Mutations in a nanobody against a MoaD/ThiS family protein

The target is a MoaD/ThiS family protein from the Bacteroidota/Chlorobiota group.

Target sequence: MHIRFFGQVADLTGVTDLTVDHVPNTEKLLENILKQFPVLEHCTFKLAVNRQIIDRECNLTPTCEVAFLPPFAGG

Starting nanobody, numbered sequentially along the chain: QVQLVESGGGLAKPGGSLRLSCVATGTIVLILEMGWYRQAPGKDRELVAEIDIGGRTDYADSVKGRFTISRDDAKNAVYLQMSDLKSEDTAVYYCNILPIERRGGGFYLEDYWGQGTRVTVSS

Folding the sequences together gives this model.
Amino acid sequence: MHIRFFGQVADLTGVTDLTVDHVPNTEKLLENILKQFPVLEHCTFKLAVNRQIIDRECNLTPTCEVAFLPPFAGG
Amino acid sequence: QVQLVESGGGLAKPGGSLRLSCVATGTIVLILEMGWYRQAPGKDRELVAEIDIGGRTDYADSVKGRFTISRDDAKNAVYLQMSDLKSEDTAVYYCNILPIERRGGGFYLEDYWGQGTRVTVSS
Repeated sequence: MHIRFFGQVADLTGVTDLTVDHVPNTEKLLENILKQFPVLEHCTFKLAVNRQIIDRECNLTPTCEVAFLPPFAGG
Repeated sequence: QVQLVESGGGLAKPGGSLRLSCVATGTIVLILEMGWYRQAPGKDRELVAEIDIGGRTDYADSVKGRFTISRDDAKNAVYLQMSDLKSEDTAVYYCNILPIERRGGGFYLEDYWGQGTRVTVSS
């Protein structure tokens, strides 16, 4: 799986791209990412899966891309 | 849909300066990344400079200290100030952006490219 970090999220993690082992859903992904980057615990962000912004938990495939985005209005 | 309008290219002498501009219009919520790429004849397109929504910049080694990228989010615009131009800077320069775009009932990420603006540096 490929992870991208944008804006303040990338500033906090210190990286813009990360390859990780597959996890079945966004809840497990967030658990793993927060373990690796505890600084994100107090960061507000939105997720996109395969270039579509999501507003609820989502299943993940081994080849998906997940983006961590700064917050924005309208969604 | 999103459209890009590039301007500011043209002919310069070695040691000269040019300022490229790119303005995005369309169904844009915000722009995550903005940047400039260039392609010289017979070569692959290469990154020149990029700037993210937080202001973090990245430059190709060949342009560091000579080129400065900036963005204006109120205008959805990105700029490239080129100084101390060299003949090897001769290329077509392309604007690239990664907006969040509203489409139907959702929000999407998609890269957009300008048509290119030619920069020629010669004596």

All structures and binding outcomes here are computed predictions, with no experiment behind them.

1. Is predicted binding tighter or looser after Leu109Ile in the nanobody's CDR3? Prediction: Tighter. Like leucine, isoleucine makes a backbone hydrogen bond with target Arg51 and rests against Arg51 and Leu69, but it loses touch with target Ile53. These contacts do not explain the gain. This variant becomes the current lead.

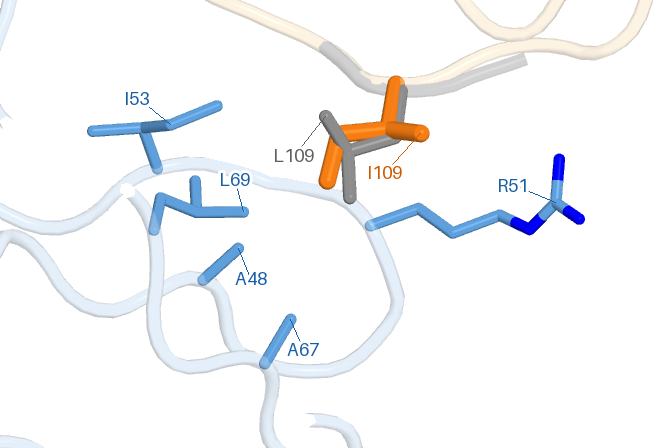
Leu109Ile near target Ala48, Arg51, Ile53 and Leu69, with the old side chain gray, the new one orange and target residues blue. Throughout, dashed lines are the polar contacts of just the one model drawn; the description keeps to bonds found in a majority of the models.

2. Do Arg102Tyr, Tyr108Val and Asp111Phe in CDR3 compromise predicted binding relative to the current lead? Prediction: Yes, severely. Tyr102 settles against target Gly75, but Val108 gives up the hydrogen bond to target Gln52, and Phe111 replaces a salt bridge to target Arg51 with simple packing. The backbone hydrogen bonds from nanobody Phe107 and Ile109 to target Ile53 and Arg51 also vanish, suggesting that the mutations together pull CDR3 out of alignment.

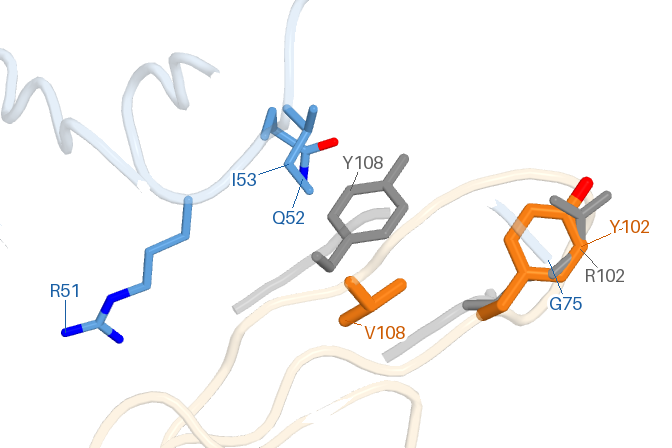
Tyr108Val and Arg102Tyr with target Arg51, Gln52, Ile53 and Gly75.

3. Up, down or flat: where does predicted binding go with Leu30Val in CDR1 plus Leu98Pro and Phe107Ile in CDR3? Prediction: Far down. In the current lead, Leu30 meets target Phe72, Leu98 meets target Phe6, and Phe107 lies along target Ile53, Phe72 and Gly74. The variant cannot be placed reliably on the target. Proline may distort the base of CDR3, but no mutation is tested alone.

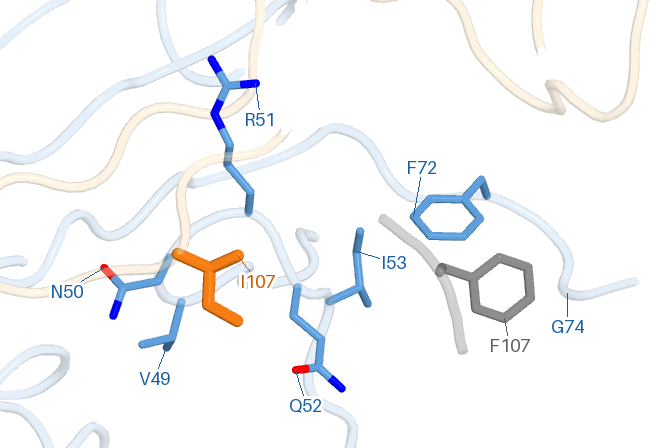
Phe107Ile, overlaid on the earlier design's pose, near target Ile53, Phe72 and Gly74.

4. How does the CDR1 variant Leu32Phe compare with the current lead in predicted affinity? Prediction: It falls far short. Leucine sits against target Phe6 and Leu69, whereas phenylalanine leaves the binding position uncertain. Both side chains are hydrophobic, so the likely problem is the shape of a larger, rigid ring.

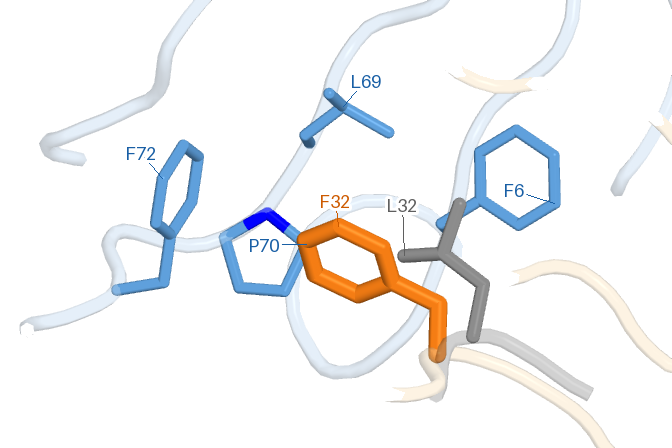
Leu32Phe beside target Phe6, Leu69, Pro70 and Phe72.

5. Is predicted binding tighter or looser after Phe107Ala in CDR3? Prediction: Neither, really. Alanine loses target Phe72 and Gly74 but keeps its contact and backbone hydrogen bond with target Ile53. Elsewhere, nanobody Arg56 and Arg102 gain hydrogen bonds to the backbone of target Ala10 and Ala73, while Tyr108 loses its bond to target Gln52. The ring appears dispensable, though the current lead retains it.

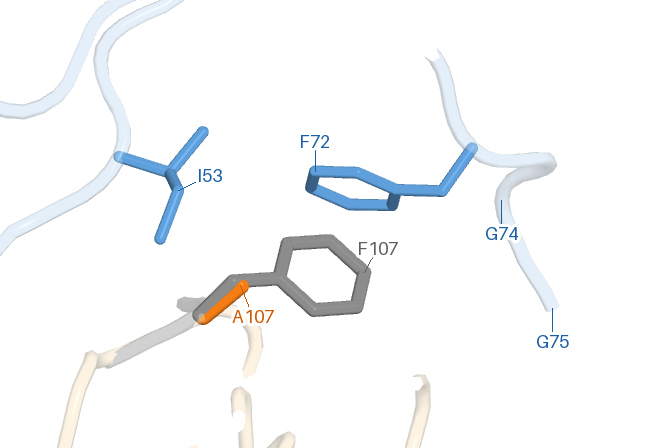
Phe107Ala with target Ile53, Phe72, Gly74 and Gly75.

6. Do Leu30Ile and Leu32Phe in CDR1, with Asp111Gln in CDR3, compromise predicted binding? Prediction: Yes, badly. The original residues contact target Phe72, the Phe6 and Leu69 patch, and Arg51, respectively, and no dependable arrangement emerges for the variant. Leu32Phe does this on its own, so little can be learned about the other mutations.

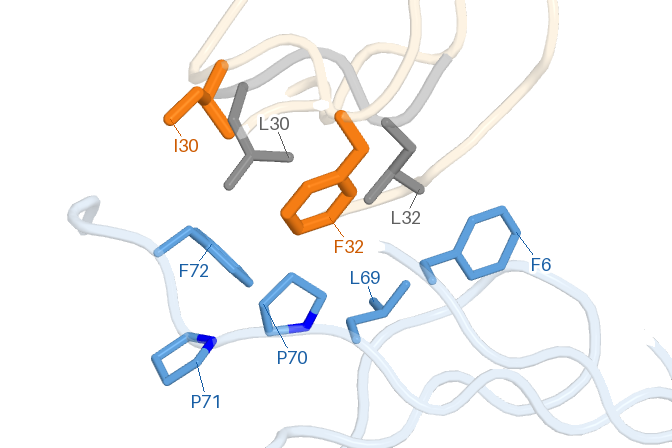
Leu32Phe and Leu30Ile near target Phe6, Leu69, Pro70 and Phe72.

7. Up, down or flat: how does predicted binding respond to Val29Ile in CDR1, Gly54Thr in CDR2 and Phe107Glu in CDR3? Prediction: Up. Ile29 stays on target Phe72. Thr54 lies against target Gly7 and Gln8, where glycine only grazed Gly7, and Glu107 keeps the backbone bond to target Ile53 while releasing Phe72 and Gly74. The added CDR2 contact may help, though its share cannot be separated. The gain comes despite nanobody Glu33 and Asp111 losing their salt bridges to target Arg4 and Arg51. All three mutations enter the current lead.

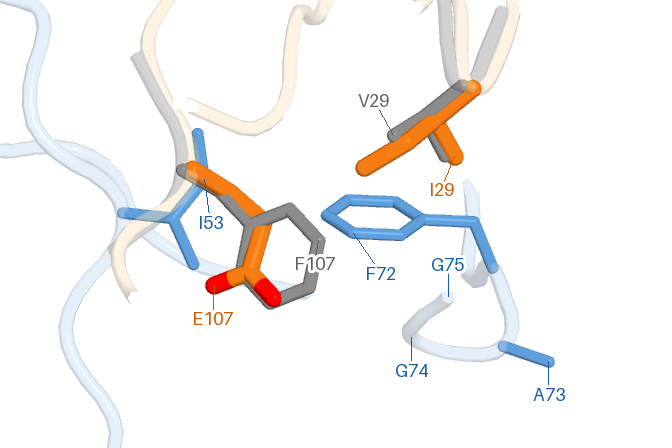
Phe107Glu and Val29Ile near target Ile53, Phe72 and Gly74.

8. How does the CDR1 variant Leu32His compare with the current lead in predicted affinity? Prediction: It falls well below it. Leucine's contacts with target Phe6 and Leu69 give way to an unresolved binding position. Histidine is polar and phenylalanine is not, yet each is disruptive here, suggesting that this patch accommodates rings poorly.

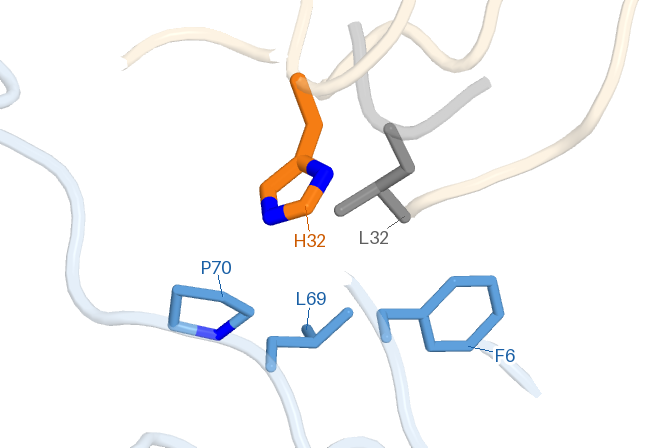
Leu32His beside target Phe6, Leu69 and Pro70.

9. Is predicted binding tighter or looser after Asp52Ser in CDR2 with Pro99Leu and Glu110Asp in CDR3? Prediction: Tighter. None of the new side chains touches the target consistently; previously Glu110 brushed target Arg51 and Pro99 had no lasting contact. Serine does remove a negative charge near target Asp11, and nanobody Thr54 now hydrogen bonds to that aspartate, while Ile109 gains target Ala48. Relief of repulsion is a plausible, though unisolated, cause. This variant becomes the current lead.

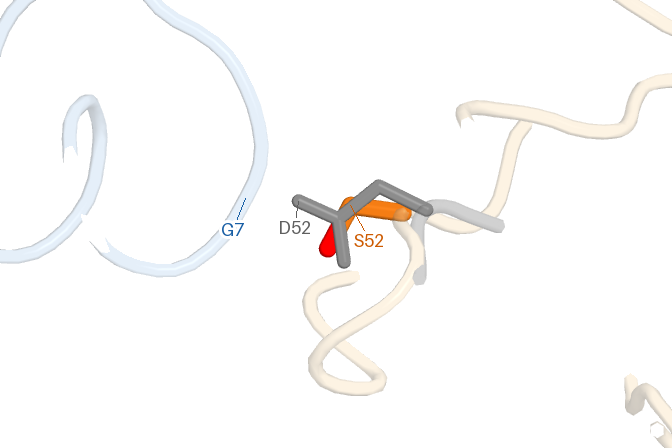
Asp52Ser near target Gly7.

10. Do Ile29Pro in CDR1, Arg56Ser in CDR2 and Tyr108Leu in CDR3 compromise predicted binding? Prediction: Yes, greatly. Pro29 leaves target Phe72, and Leu108 only skims target Gln52, to which tyrosine was hydrogen bonded. Ser56 gains a hydrogen bond to target Asp11 and nanobody Glu33 regains its salt bridge with target Arg4, but these evidently do not compensate. Proline may reshape CDR1, although the blame cannot be assigned.

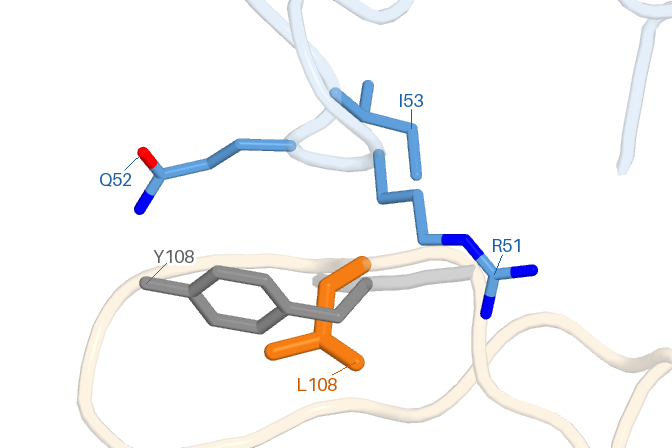
Tyr108Leu with target Arg51, Gln52 and Ile53.

11. Up, down or flat: what does Glu33Arg in CDR1 do to predicted binding? Prediction: Down. Glutamate rests against target Phe6, while arginine loses that contact and brings a positive charge close to target Arg4. Repulsion and lost packing probably account for the drop, since the current lead has no salt bridge here to break.

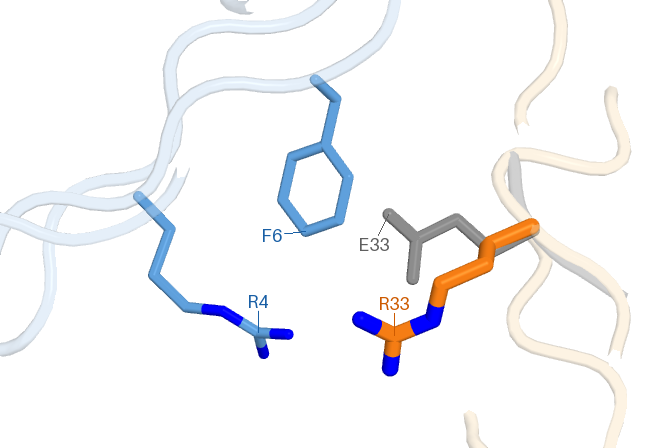
Glu33Arg beside target Arg4 and Phe6.

12. How does the CDR1 variant Ile29Trp compare with the current lead in predicted affinity? Prediction: It trails by a wide margin. Isoleucine contacts target Phe72, but tryptophan lies instead against Gly74 and Gly75 at the target's C terminus. The large ring seems not to fit the same spot, and glycines offer little hydrophobic surface in exchange.

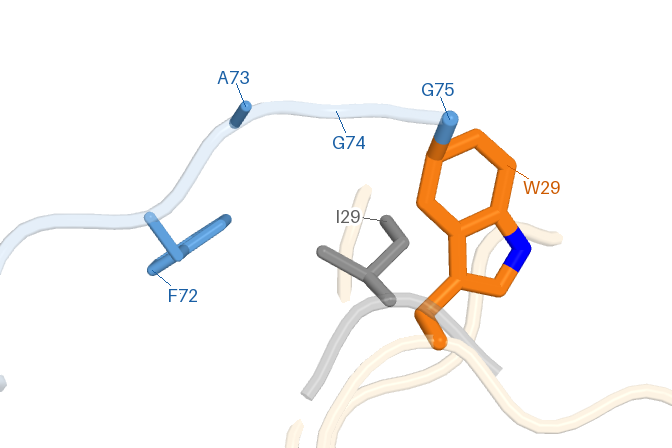
Ile29Trp with target Phe72, Ala73, Gly74 and Gly75.

13. Is predicted binding tighter or looser after Ile100Met, Tyr108Phe and Ile109Val in CDR3? Prediction: Looser. Met100 moves from target Phe72 to Ile53 and Leu69. Phe108 still meets target Gln52 but lacks the hydroxyl for a hydrogen bond. The shorter Val109 keeps its backbone bond and target Leu69, yet loses packing with Ala48 and Arg51. Nanobody Leu30 and Leu32 also part from target Phe72 and Phe6, respectively, pointing to a general loosening of hydrophobic contact.

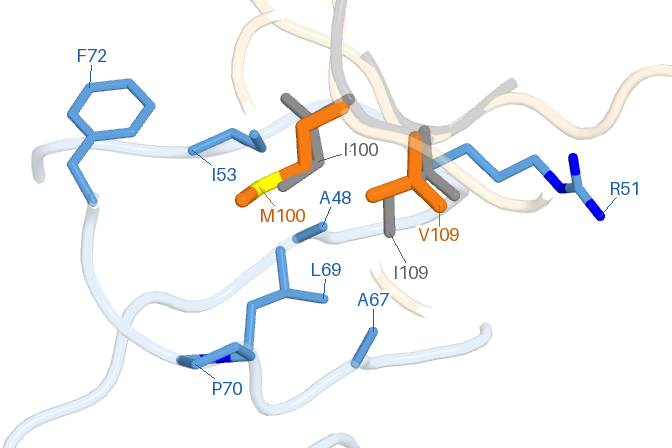
Ile109Val and Ile100Met near target Ala48, Arg51, Ile53, Leu69 and Phe72.

14. Does Tyr108Ser in CDR3 compromise predicted binding relative to the current lead? Prediction: No, it roughly matches it. Tyrosine lies against target Gln52 and hydrogen bonds to it, while serine makes only glancing contact with target Arg51, Gln52 and Ile53. The Gln52 interaction thus seems expendable, and its loss alone is unlikely to explain variants 2, 10 and 13. The current lead keeps Tyr108.

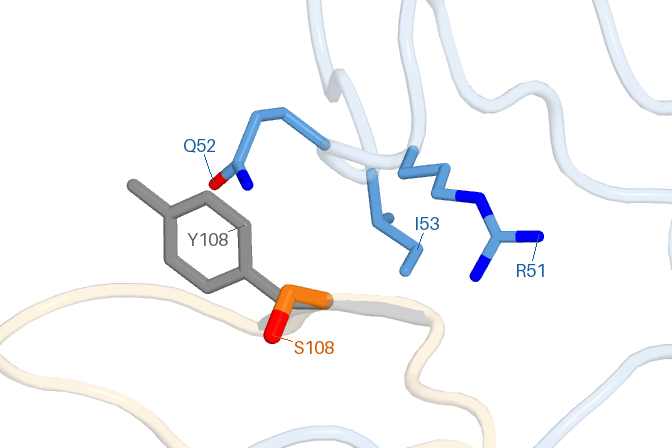
Tyr108Ser with target Arg51, Gln52 and Ile53.

15. Up, down or flat: where do Ile100Phe, Glu107Trp and Tyr108Asn in CDR3 take predicted binding? Prediction: Sharply down. The original residues engage target Phe72, Ile53 and Gln52, respectively, but the variant finds no convincing position on the target. Since 107 tolerates a range of side chains and 108 accepts serine, Phe100 is a reasonable suspect, though the new rings could also crowd each other.

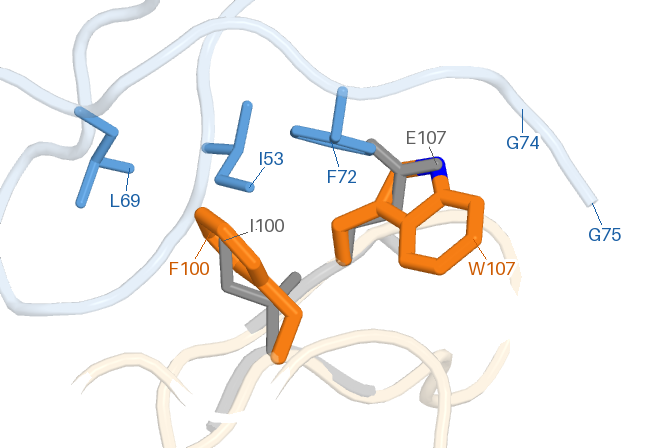
Glu107Trp and Ile100Phe near target Ile53, Leu69 and Phe72.

16. How does a variant with Ile29Phe in CDR1 and Glu107Asp and Ile109Ser in CDR3 compare with the current lead in predicted affinity? Prediction: It is much weaker. Phe29 keeps target Phe72 and adds Gly74 and Gly75, but nanobody Leu32 loses target Phe6. Asp107 shifts from target Ile53 to Gln52, and Ser109 abandons target Ala48 and Leu69; neither keeps its backbone bond. Nanobody Tyr108 takes over the bond to target Arg51 and contacts Phe6 and Ala48. CDR3 appears to slip by one residue, perhaps because serine cannot fill isoleucine's hydrophobic site.

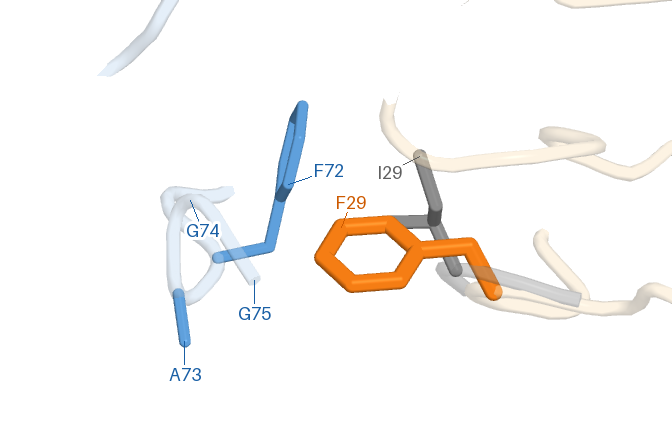
Ile29Phe with target Phe72, Ala73, Gly74 and Gly75.

17. Is predicted binding tighter or looser after Ile29Tyr in CDR1, Thr54Ser in CDR2 and Ile109Glu in CDR3? Prediction: Much looser. No trustworthy complex emerges. The mutations replace the residue on target Phe72, trim the one against Gly7, Gln8 and Asp11, and put a charge where isoleucine meets target Ala48 and Leu69. Burying glutamate is probably costly, but the ring at 29 may contribute too.

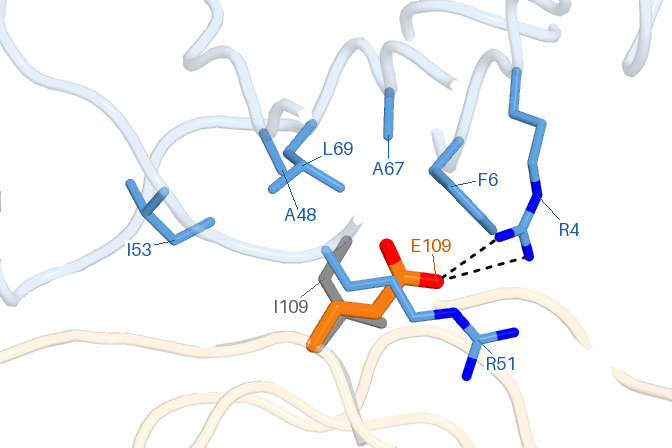
Ile109Glu near target Phe6, Ala48, Arg51 and Leu69.

18. Do Leu32Met in CDR1 and Ile100Trp and Glu107Leu in CDR3 compromise predicted binding? Prediction: Yes, heavily. Trp100 extends beyond target Phe72 to Lys46, Ile53 and Leu69, and Leu107 adds Phe72 while keeping its backbone bond to Ile53. Met32, however, retains only target Pro70, losing Phe6 and Leu69. Tryptophan may displace it from Leu69, or methionine may simply fit less well.

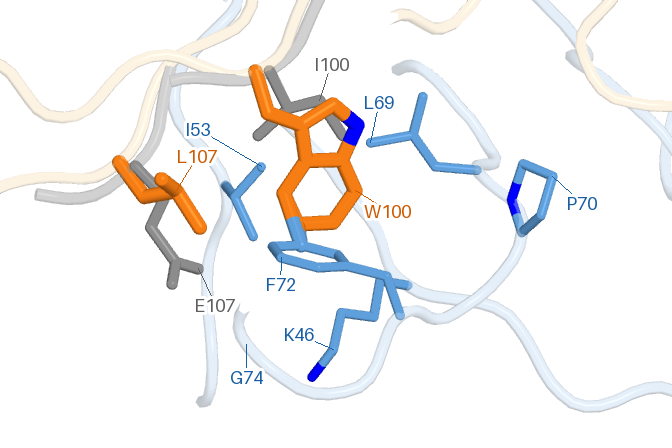
Glu107Leu and Ile100Trp near target Lys46, Ile53, Leu69 and Phe72.

Variant 9 is the best overall, with a confidently modelled interface and far better predicted binding than the starting nanobody. It carries Val29Ile, Asp52Ser, Gly54Thr, Pro99Leu, Phe107Glu, Leu109Ile and Glu110Asp.

Final sequence: QVQLVESGGGLAKPGGSLRLSCVATGTIILILEMGWYRQAPGKDRELVAEISITGRTDYADSVKGRFTISRDDAKNAVYLQMSDLKSEDTAVYYCNILLIERRGGGEYIDDYWGQGTRVTVSS

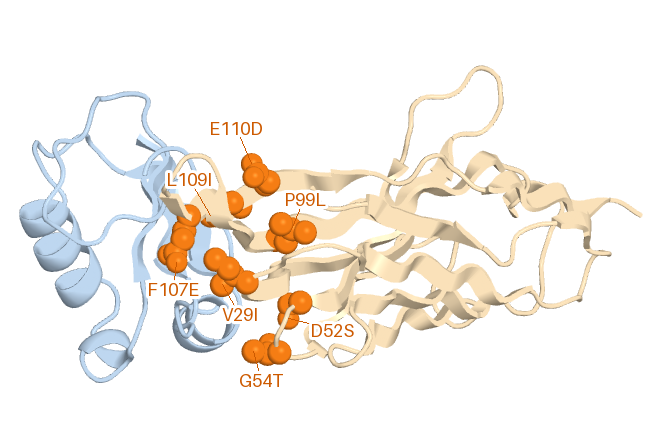
The final complex, with the target pale blue, the nanobody pale orange and side chains that differ from the start as orange spheres.

Against this target, the predictions favor medium-sized aliphatic side chains on its hydrophobic strands and C-terminal loop. Nanobody Leu32 covers target Phe6, Leu69 and Pro70, and Leu98 also meets Phe6. Ile109 sits against target Ala48, Arg51 and Leu69, while Ile29, Leu30 and Ile100 gather around target Phe72.

They also favor keeping the backbone hydrogen bonds from nanobody 107 and 109 to target Ile53 and Arg51. The side chains at 107 and 108 matter less: phenylalanine, alanine or glutamate can serve at 107, and tyrosine or serine at 108. Near target Gly7, Gln8 and Asp11, the favored combination is threonine at nanobody 54 and an uncharged residue at 52, though each arrives with other mutations. The starting salt bridges appear optional.

The predictions most clearly argue against phenylalanine or histidine at nanobody 32, tryptophan at 29, and arginine at 33 beside target Arg4. On weaker evidence from combined mutations, they also discourage other rings at 29, rings at 100, proline at 29 or 98, and a smaller or charged residue at 109.